Designing a minibinder against a trypanosomatid MaoC-like protein

The target is a MaoC-like domain-containing protein from Trypanosomatidae, possibly a single domain of it. The site is a patch of strands and an adjoining loop, which a 78-residue helical minibinder meets with its first and fourth helices.

Target sequence: MSSELAPLVIRVGSRVTRAVHITQENVTTFGDVIDDHNPIHSDSEAAKAAGFPATICYGMYAGSLFSGLMAKEMPGPGTVYLSQNLRFTAPVFVGDDVEVMAEVSQFRRDKGLISLSTTVQKMDPSTGKTVVCVEGSAVVMNKTVQFEGESDWSVKK

Starting binder: RTPIEQLAADIFQALERGESLEALVRIVRRFGRRHRVYQPEVEQVIAELREAEGDPSMVKRLLTEFLFALFSIARDLQ

Folding the sequences together gives this model.
Amino acid sequence: MSSELAPLVIRVGSRVTRAVHITQENVTTFGDVIDDHNPIHSDSEAAKAAGFPATICYGMYAGSLFSGLMAKEMPGPGTVYLSQNLRFTAPVFVGDDVEVMAEVSQFRRDKGLISLSTTVQKMDPSTGKTVVCVEGSAVVMNKTVQFEGESDWSVKK
Amino acid sequence: RTPIEQLAADIFQALERGESLEALVRIVRRFGRRHRVYQPEVEQVIAELREAEGDPSMVKRLLTEFLFALFSIARDLQ
Repeated sequence: MSSELAPLVIRVGSRVTRAVHITQENVTTFGDVIDDHNPIHSDSEAAKAAGFPATICYGMYAGSLFSGLMAKEMPGPGTVYLSQNLRFTAPVFVGDDVEVMAEVSQFRRDKGLISLSTTVQKMDPSTGKTVVCVEGSAVVMNKTVQFEGESDWSVKK
Repeated sequence: RTPIEQLAADIFQALERGESLEALVRIVRRFGRRHRVYQPEVEQVIAELREAEGDPSMVKRLLTEFLFALFSIARDLQ
């Protein structure tokens, strides 16, 4: 699999996903980078005392996973992240497997602007139901992708 | 509960109990027989599972990715 394939084509509804396993190592590294050492993220006894069944992932770490997905997959290299709103709707724990998803909701071909819905979800092992853990939307810019179809983006209407 | 939700619960229960690879394959194959629209995914994950025998972390990863794929397909069919 290589980058010499045809240029990526973007349309409303274009979607990428990635399964990510949440490791303690990565959570701890993220905490060191952002200088957030709340023990609920690294100490299972502290997490238990706070009412969680396991060490809890930073909400901001889960939300940050959209950046890697977009840079590698869609819109791909050259993507500039412009904005992101996030809502944290369920906890993510160390050891969880999550699905990180981005789906194009609209675009402006003349500017290379792309609006995407962004979601992190997991499966509840007791029920098998999907649980949304992070929801939100992103606006990014990429001037190397091709756009297909129509989009009705209205800026500041 | 949807059939995919029930499948996910059955798989996670089997994983938690440490059930054999063949028990996991039986669960997945039974689902494929009952829900033919997902047969290509079922056949692919069964093949991948057999190649991952003896690696419990890889088996769990493959089954998790398979389940996410099924949810995605079901969403697209609506």

Every structure here, and every effect on binding, is computed by a model rather than measured.

At the start, binder helix 1 lies along the target loop around Pro125 to Gly128. Helix 4 crosses the strands, with its Leu67, Phe68 and Phe71 gathered around target Met123. Each design makes one edit to the reference, the best binder so far, and is compared with it.

Design 1. What happens when Phe71, in binder helix 4, changes to Lys? Prediction: the edit boosts binding. Phe lies against target Met123 and Thr130. Lys keeps the Met123 contact while hydrogen bonding to Thr130 and the Gly128 backbone, so it probably suits a spot that is both greasy and polar. Binder Ala8 loses its contact with target Gly128, and binder Asp76 its salt bridge to target Arg15, but Lys71 enters the reference.

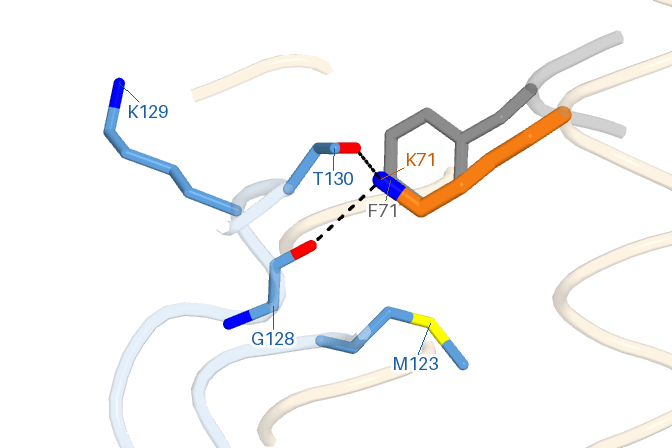
Phe71 to Lys beside target Met123, Gly128 and Thr130, with the old side chain gray, the new one orange and target residues blue. In every panel, a dashed line is a polar contact in that particular model; the text counts only contacts that most of the models share.

Design 2. How does Phe12 to Glu, in helix 1, fare? Prediction: binding is greatly diminished. The ring rests on target Met123 and Pro125, and with Glu the model cannot place the binder reliably. A charged group is likely a poor partner for these nonpolar side chains.

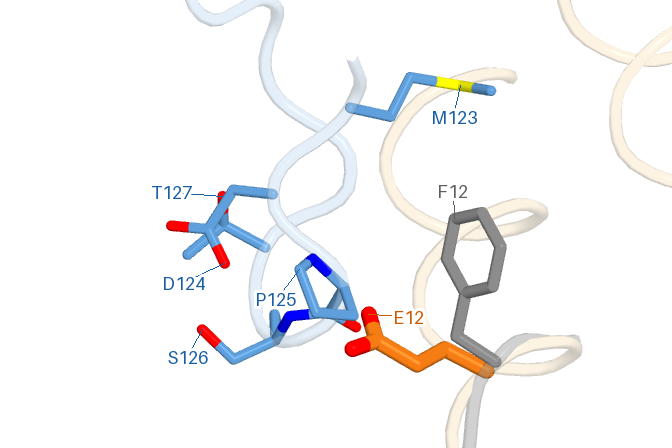
Phe12 to Glu, overlaid on the reference pose, near target Met123 and Pro125.

Design 3. What follows from Thr64 to Ser in helix 4? Prediction: it sharply diminishes binding. Thr only grazes target Asp97 and Met123, yet removing its methyl group leaves no dependable pose. Such light contacts do not explain the result.

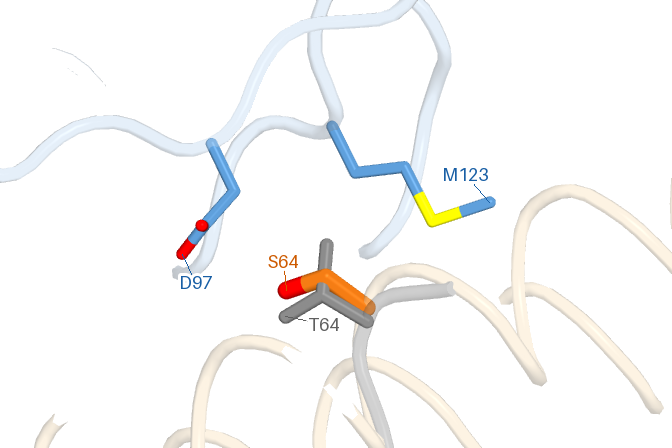
Thr64 to Ser with target Asp97 and Met123.

Design 4. What does Glu5 to Ala do in helix 1? Prediction: binding falls steeply. Glu lies along target Gly128 and Lys129, whereas Ala just brushes Thr127 and Gly128. Binder Ala8 regains Gly128, but binder Arg1 loses its contact with target Thr127 and its hydrogen bonds to the loop backbone. A long acidic side chain may help hold this end of the helix near Lys129.

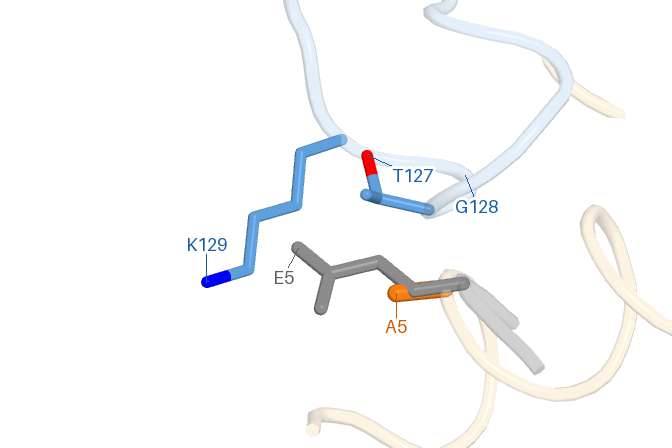
Glu5 to Ala with target Thr127, Gly128 and Lys129.

Design 5. What about Ser72 to His in helix 4? Prediction: this boosts binding. Ser hardly reaches target Arg15, while His settles against Arg15, Glu99 and Met101 and hydrogen bonds to Glu99. The polar ring appears to fill unused space over the strands. Although binder Arg1 gives up its hydrogen bond to the target Thr127 backbone, His72 joins Lys71 in the reference.

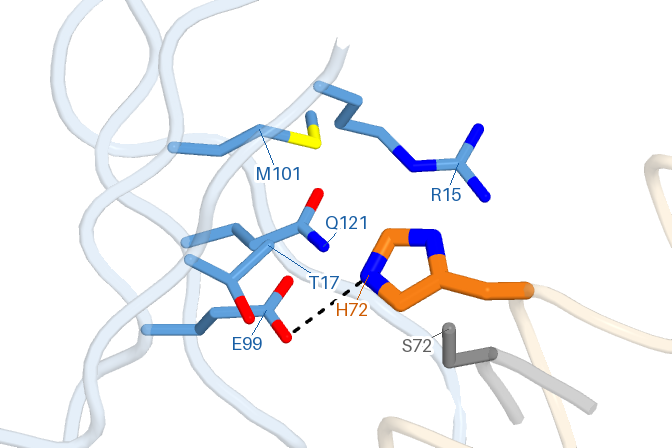
Ser72 to His with target Arg15, Glu99 and Met101.

Design 6. What is the effect of Glu65 to Ala in helix 4? Prediction: binding is about the same. The contact with target Ala19 fades, while binder Ala8 meets target Gly128 and binder Arg61 meets target His21. Either the old contact matters little or the new ones offset it. The reference keeps Glu65.

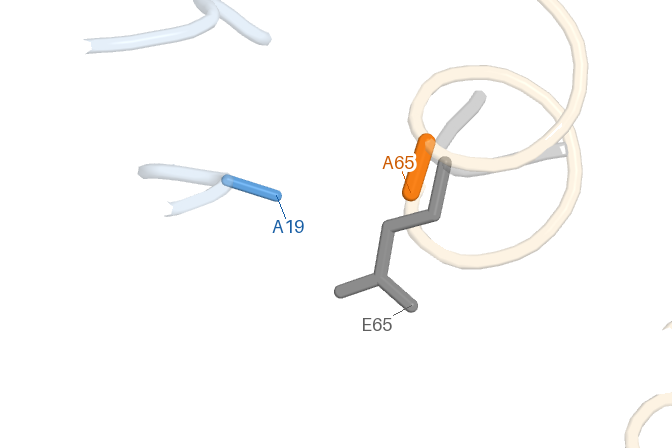
Glu65 to Ala with target Ala19.

Design 7. How does the binder respond to Ala69 to Lys, also in helix 4? Prediction: there is little change in binding. Neither side chain makes lasting contact with the target, so the new charge seems to have no partner. Binder Ala8 again picks up target Gly128, and the edit is not kept.

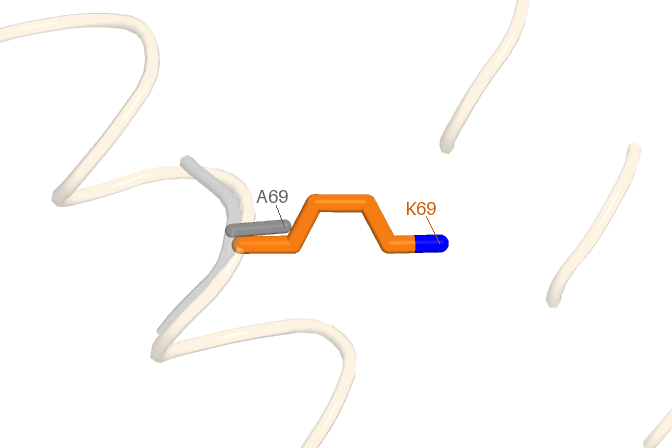
Ala69 to Lys, with no target residue near enough to show.

Design 8. What comes of Ala9 to Ser in helix 1? Prediction: binding is essentially unchanged. A contact with target Thr127 gives way to a hydrogen bond to the Ser126 backbone. The trade may be even because a surface hydrogen bond must compete with water. Ala9 stays.

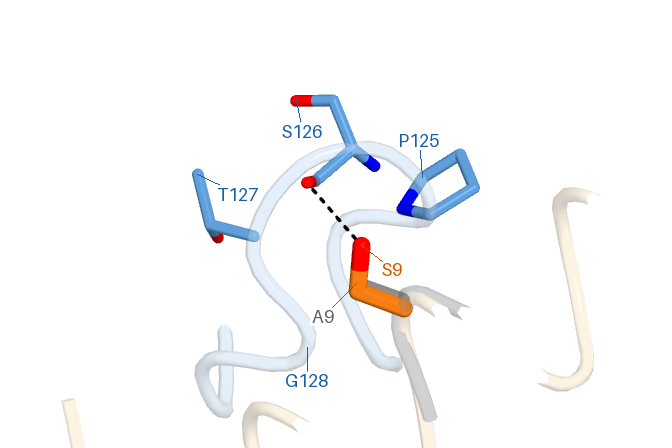
Ala9 to Ser with target Ser126 and Thr127.

Design 9. What if Asp76, in helix 4, changes to Tyr? Prediction: binding is strongly diminished. In the current reference Asp again forms a salt bridge with target Arg15, and the Tyr design has no trustworthy pose. The lost charge, the added bulk or both could be responsible.

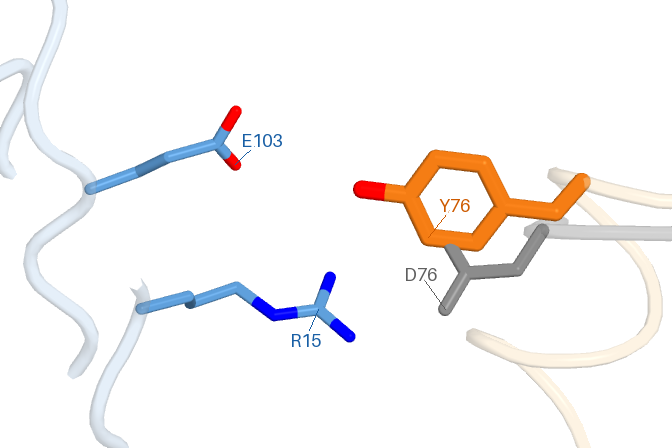
Asp76 to Tyr with target Arg15 and Glu103.

Design 10. What results from Ala8 to Lys in helix 1? Prediction: a large drop in binding. Ala sits lightly against target Met123 and Gly128, and with Lys the binder finds no convincing position. There is probably too little room for a long, charged side chain between the helix and the loop.

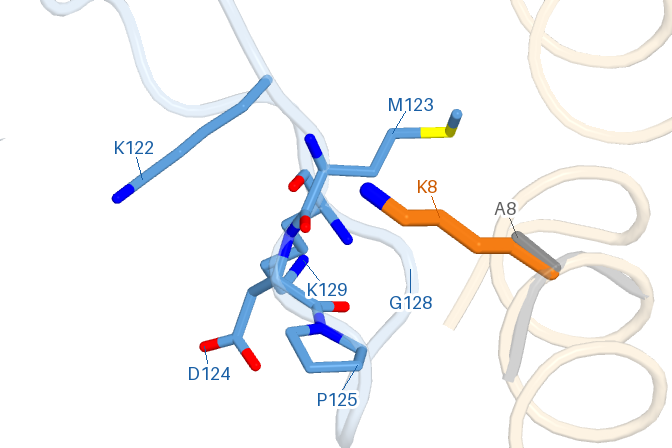
Ala8 to Lys, overlaid on the reference pose, near target Met123 and Gly128.

Design 11. How does Lys71 to Arg compare, in helix 4? Prediction: it diminishes binding severely. Arg retains the contact with target Met123 and the hydrogen bond to Thr130, and adds a salt bridge to Glu99, but loses the bond to the Gly128 backbone. Binder Phe68 also shifts from target Gln121 and Lys122 toward Ala19 and Val98. Since Phe71 lacks the Gly128 bond too, the precise fit of Lys seems to matter more than charge alone.

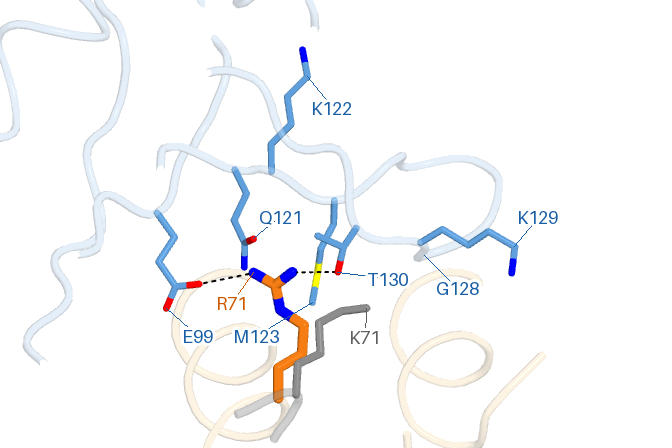
Lys71 to Arg with target Glu99, Met123, Gly128 and Thr130.

Design 12. What happens with Glu5 to Tyr in helix 1? Prediction: binding is much diminished. Tyr still lies against target Gly128 and Lys129, but cannot form the salt bridge that Glu makes with Lys129 in this reference. Taken with Ala5, this suggests that the position needs the negative charge and that bulk is no substitute.

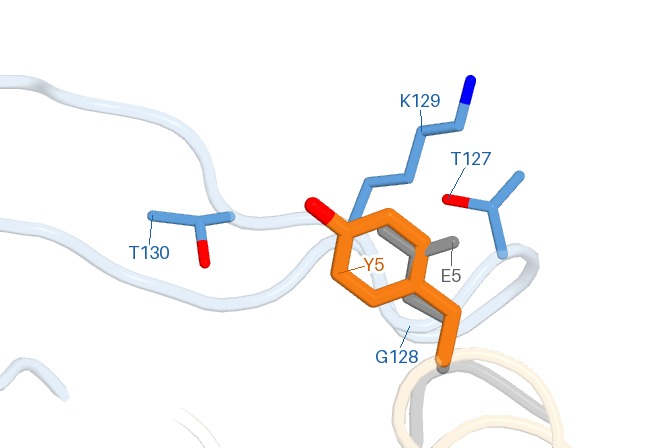
Glu5 to Tyr with target Gly128 and Lys129.

Design 13. What does Phe68 to Tyr bring to helix 4? Prediction: the edit diminishes binding. Phe contacts target Glu99, Gln121, Lys122 and Met123. Tyr keeps Glu99 and Met123, touches Val98 and hydrogen bonds to the Asp97 backbone, but leaves Gln121 and Lys122. Satisfying the hydroxyl may draw the ring out of a better seat.

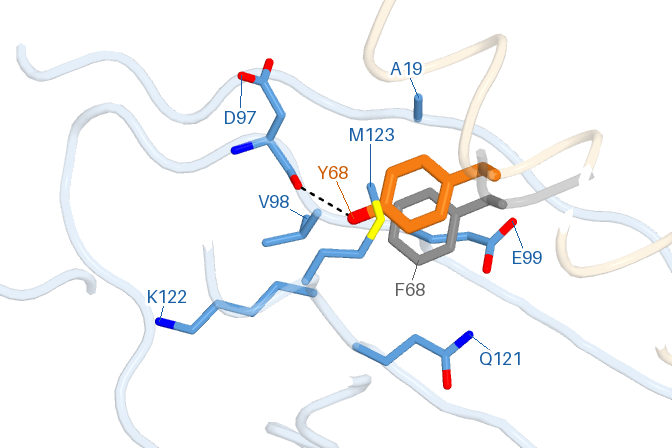
Phe68 to Tyr with target Asp97, Val98, Glu99, Gln121, Lys122 and Met123.

Design 14. And Phe68 to Trp? Prediction: binding gets a boost. Trp preserves the contacts with target Glu99, Gln121, Lys122 and Met123 and extends to Thr130. Its broader ring apparently covers more of the strands without leaving its seat. The reference now carries Trp68, Lys71 and His72.

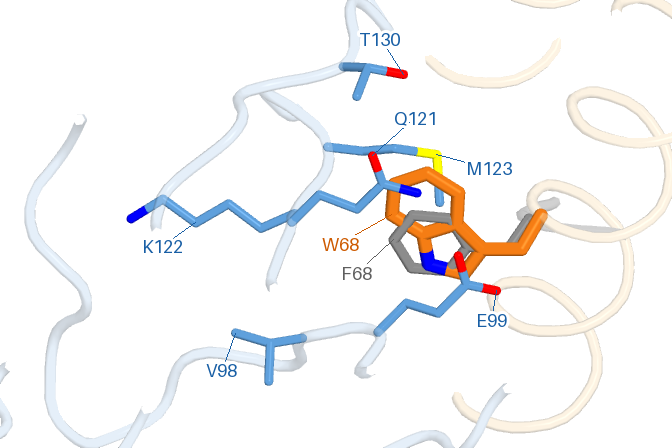
Phe68 to Trp with target Glu99, Gln121, Lys122, Met123 and Thr130.

Design 15. How does Trp68 to Leu fare? Prediction: it greatly diminishes binding. Where Trp spans the target from Glu99 to Thr130, Leu yields no reliable pose. Being hydrophobic seems insufficient here, and the series points to a broad, flat ring that stays against target Gln121 and Lys122.

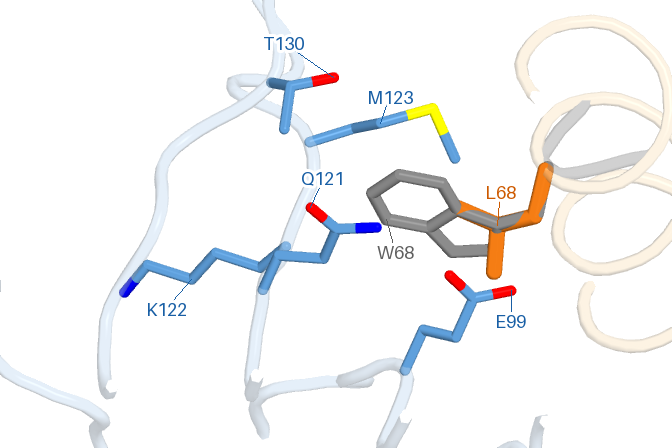
Trp68 to Leu, overlaid on the reference pose, near target Glu99, Gln121, Lys122, Met123 and Thr130.

Design 16. What follows from Leu7 to His in helix 1? Prediction: binding declines sharply. Neither residue has a persistent target contact, so the interface offers no explanation. One possibility is that Leu helps hold the binder's own helices together.

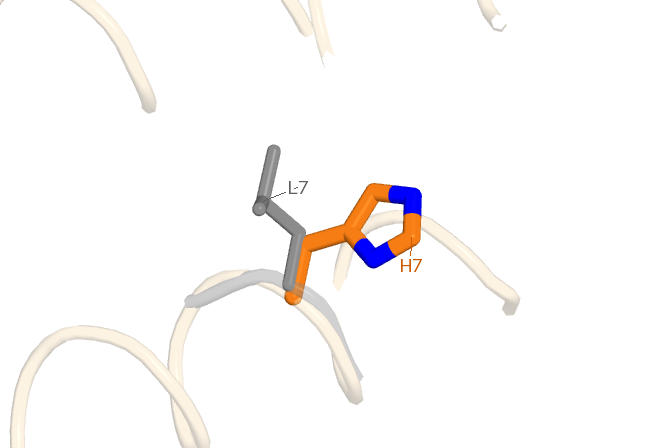
Leu7 to His, with no target residue in range.

Design 17. What about Leu49 to Val in helix 3? Prediction: binding holds roughly level. This position also makes no regular contact with the target, and swapping one nonpolar side chain for another presumably preserves the fold. Leu49 remains.

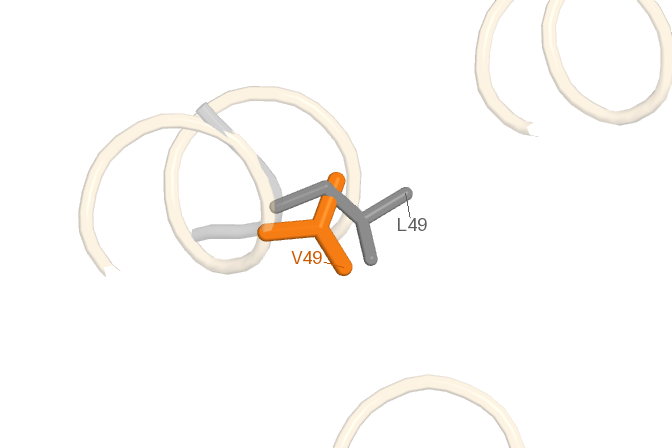
Leu49 to Val, with no target residue close by.

Design 18. With Trp68 present, what does His72 to Ser do in helix 4? Prediction: binding is diminished. Ser merely skims target Arg15, giving up the contacts with Glu99 and Met101 and the hydrogen bond to Glu99. This mirrors design 5 and suggests that His contributes alongside either Phe68 or Trp68.

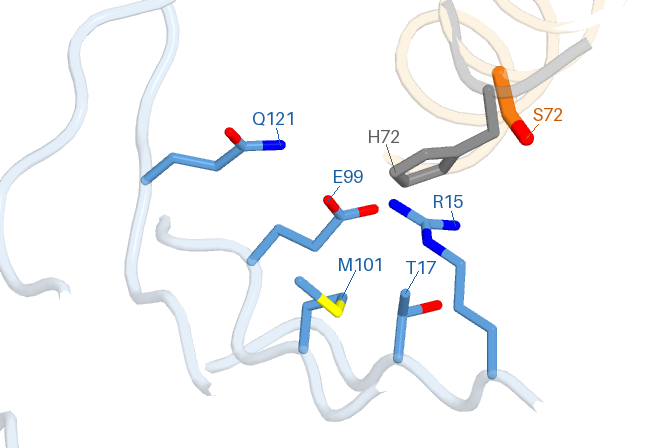
His72 to Ser with target Arg15, Glu99 and Met101.

Design 19. What is the effect of Ala9 to Val in helix 1? Prediction: no appreciable change in binding. Val touches target Thr127 as Ala does, while binder Arg1 loses its contact there. The position seems to tolerate small side chains, polar or not, and the reference stands.

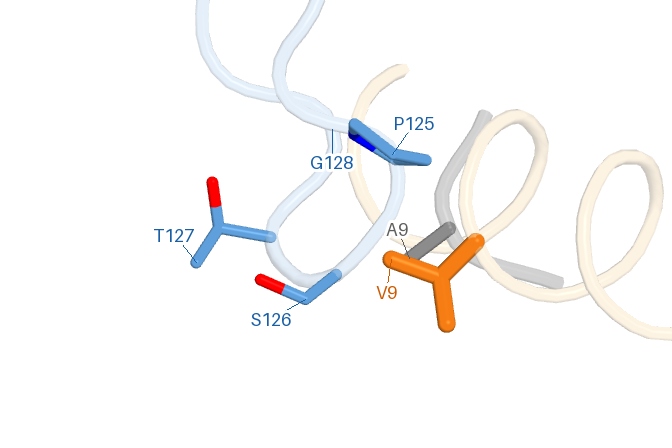
Ala9 to Val with target Thr127 and the surrounding loop.

The best binder overall is design 14, which combines Phe71 to Lys, Ser72 to His and Phe68 to Trp. It is predicted to bind far better than the starting binder, and its interface is modelled with confidence.

Final binder: RTPIEQLAADIFQALERGESLEALVRIVRRFGRRHRVYQPEVEQVIAELREAEGDPSMVKRLLTEFLWALKHIARDLQ

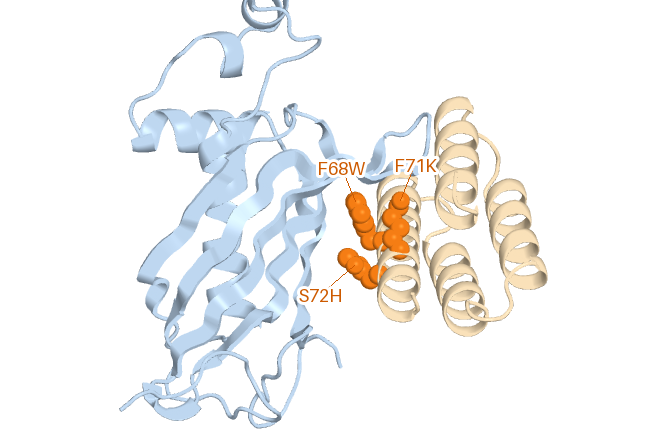
The final complex, with the target pale blue, the binder pale orange and the side chains that differ from the start as orange spheres.

For this target, the predictions favor nonpolar cover around its Met123, bordered by well-placed polar groups. On the binder, that means Phe12 against target Met123 and Pro125, and a broad ring at 68, preferably Trp, reaching from target Glu99 to Thr130. Position 71 does best with Lys, bonded to target Thr130 and the Gly128 backbone, and position 72 with His, bonded to target Glu99. Acidic residues at binder positions 5 and 76 pair with target Lys129 and Arg15.

The predictions argue against removing those acids, putting Glu at 12 or Lys at the close-set position 8, and using Arg at 71 or Tyr or Leu at 68. Binder Leu7 and Thr64 are best retained, though their contacts do not show why, while positions 9, 49, 65 and 69 accept the substitutions tried. Throughout, a new hydrogen bond or salt bridge is not enough to improve predicted binding, so check what the edit displaces.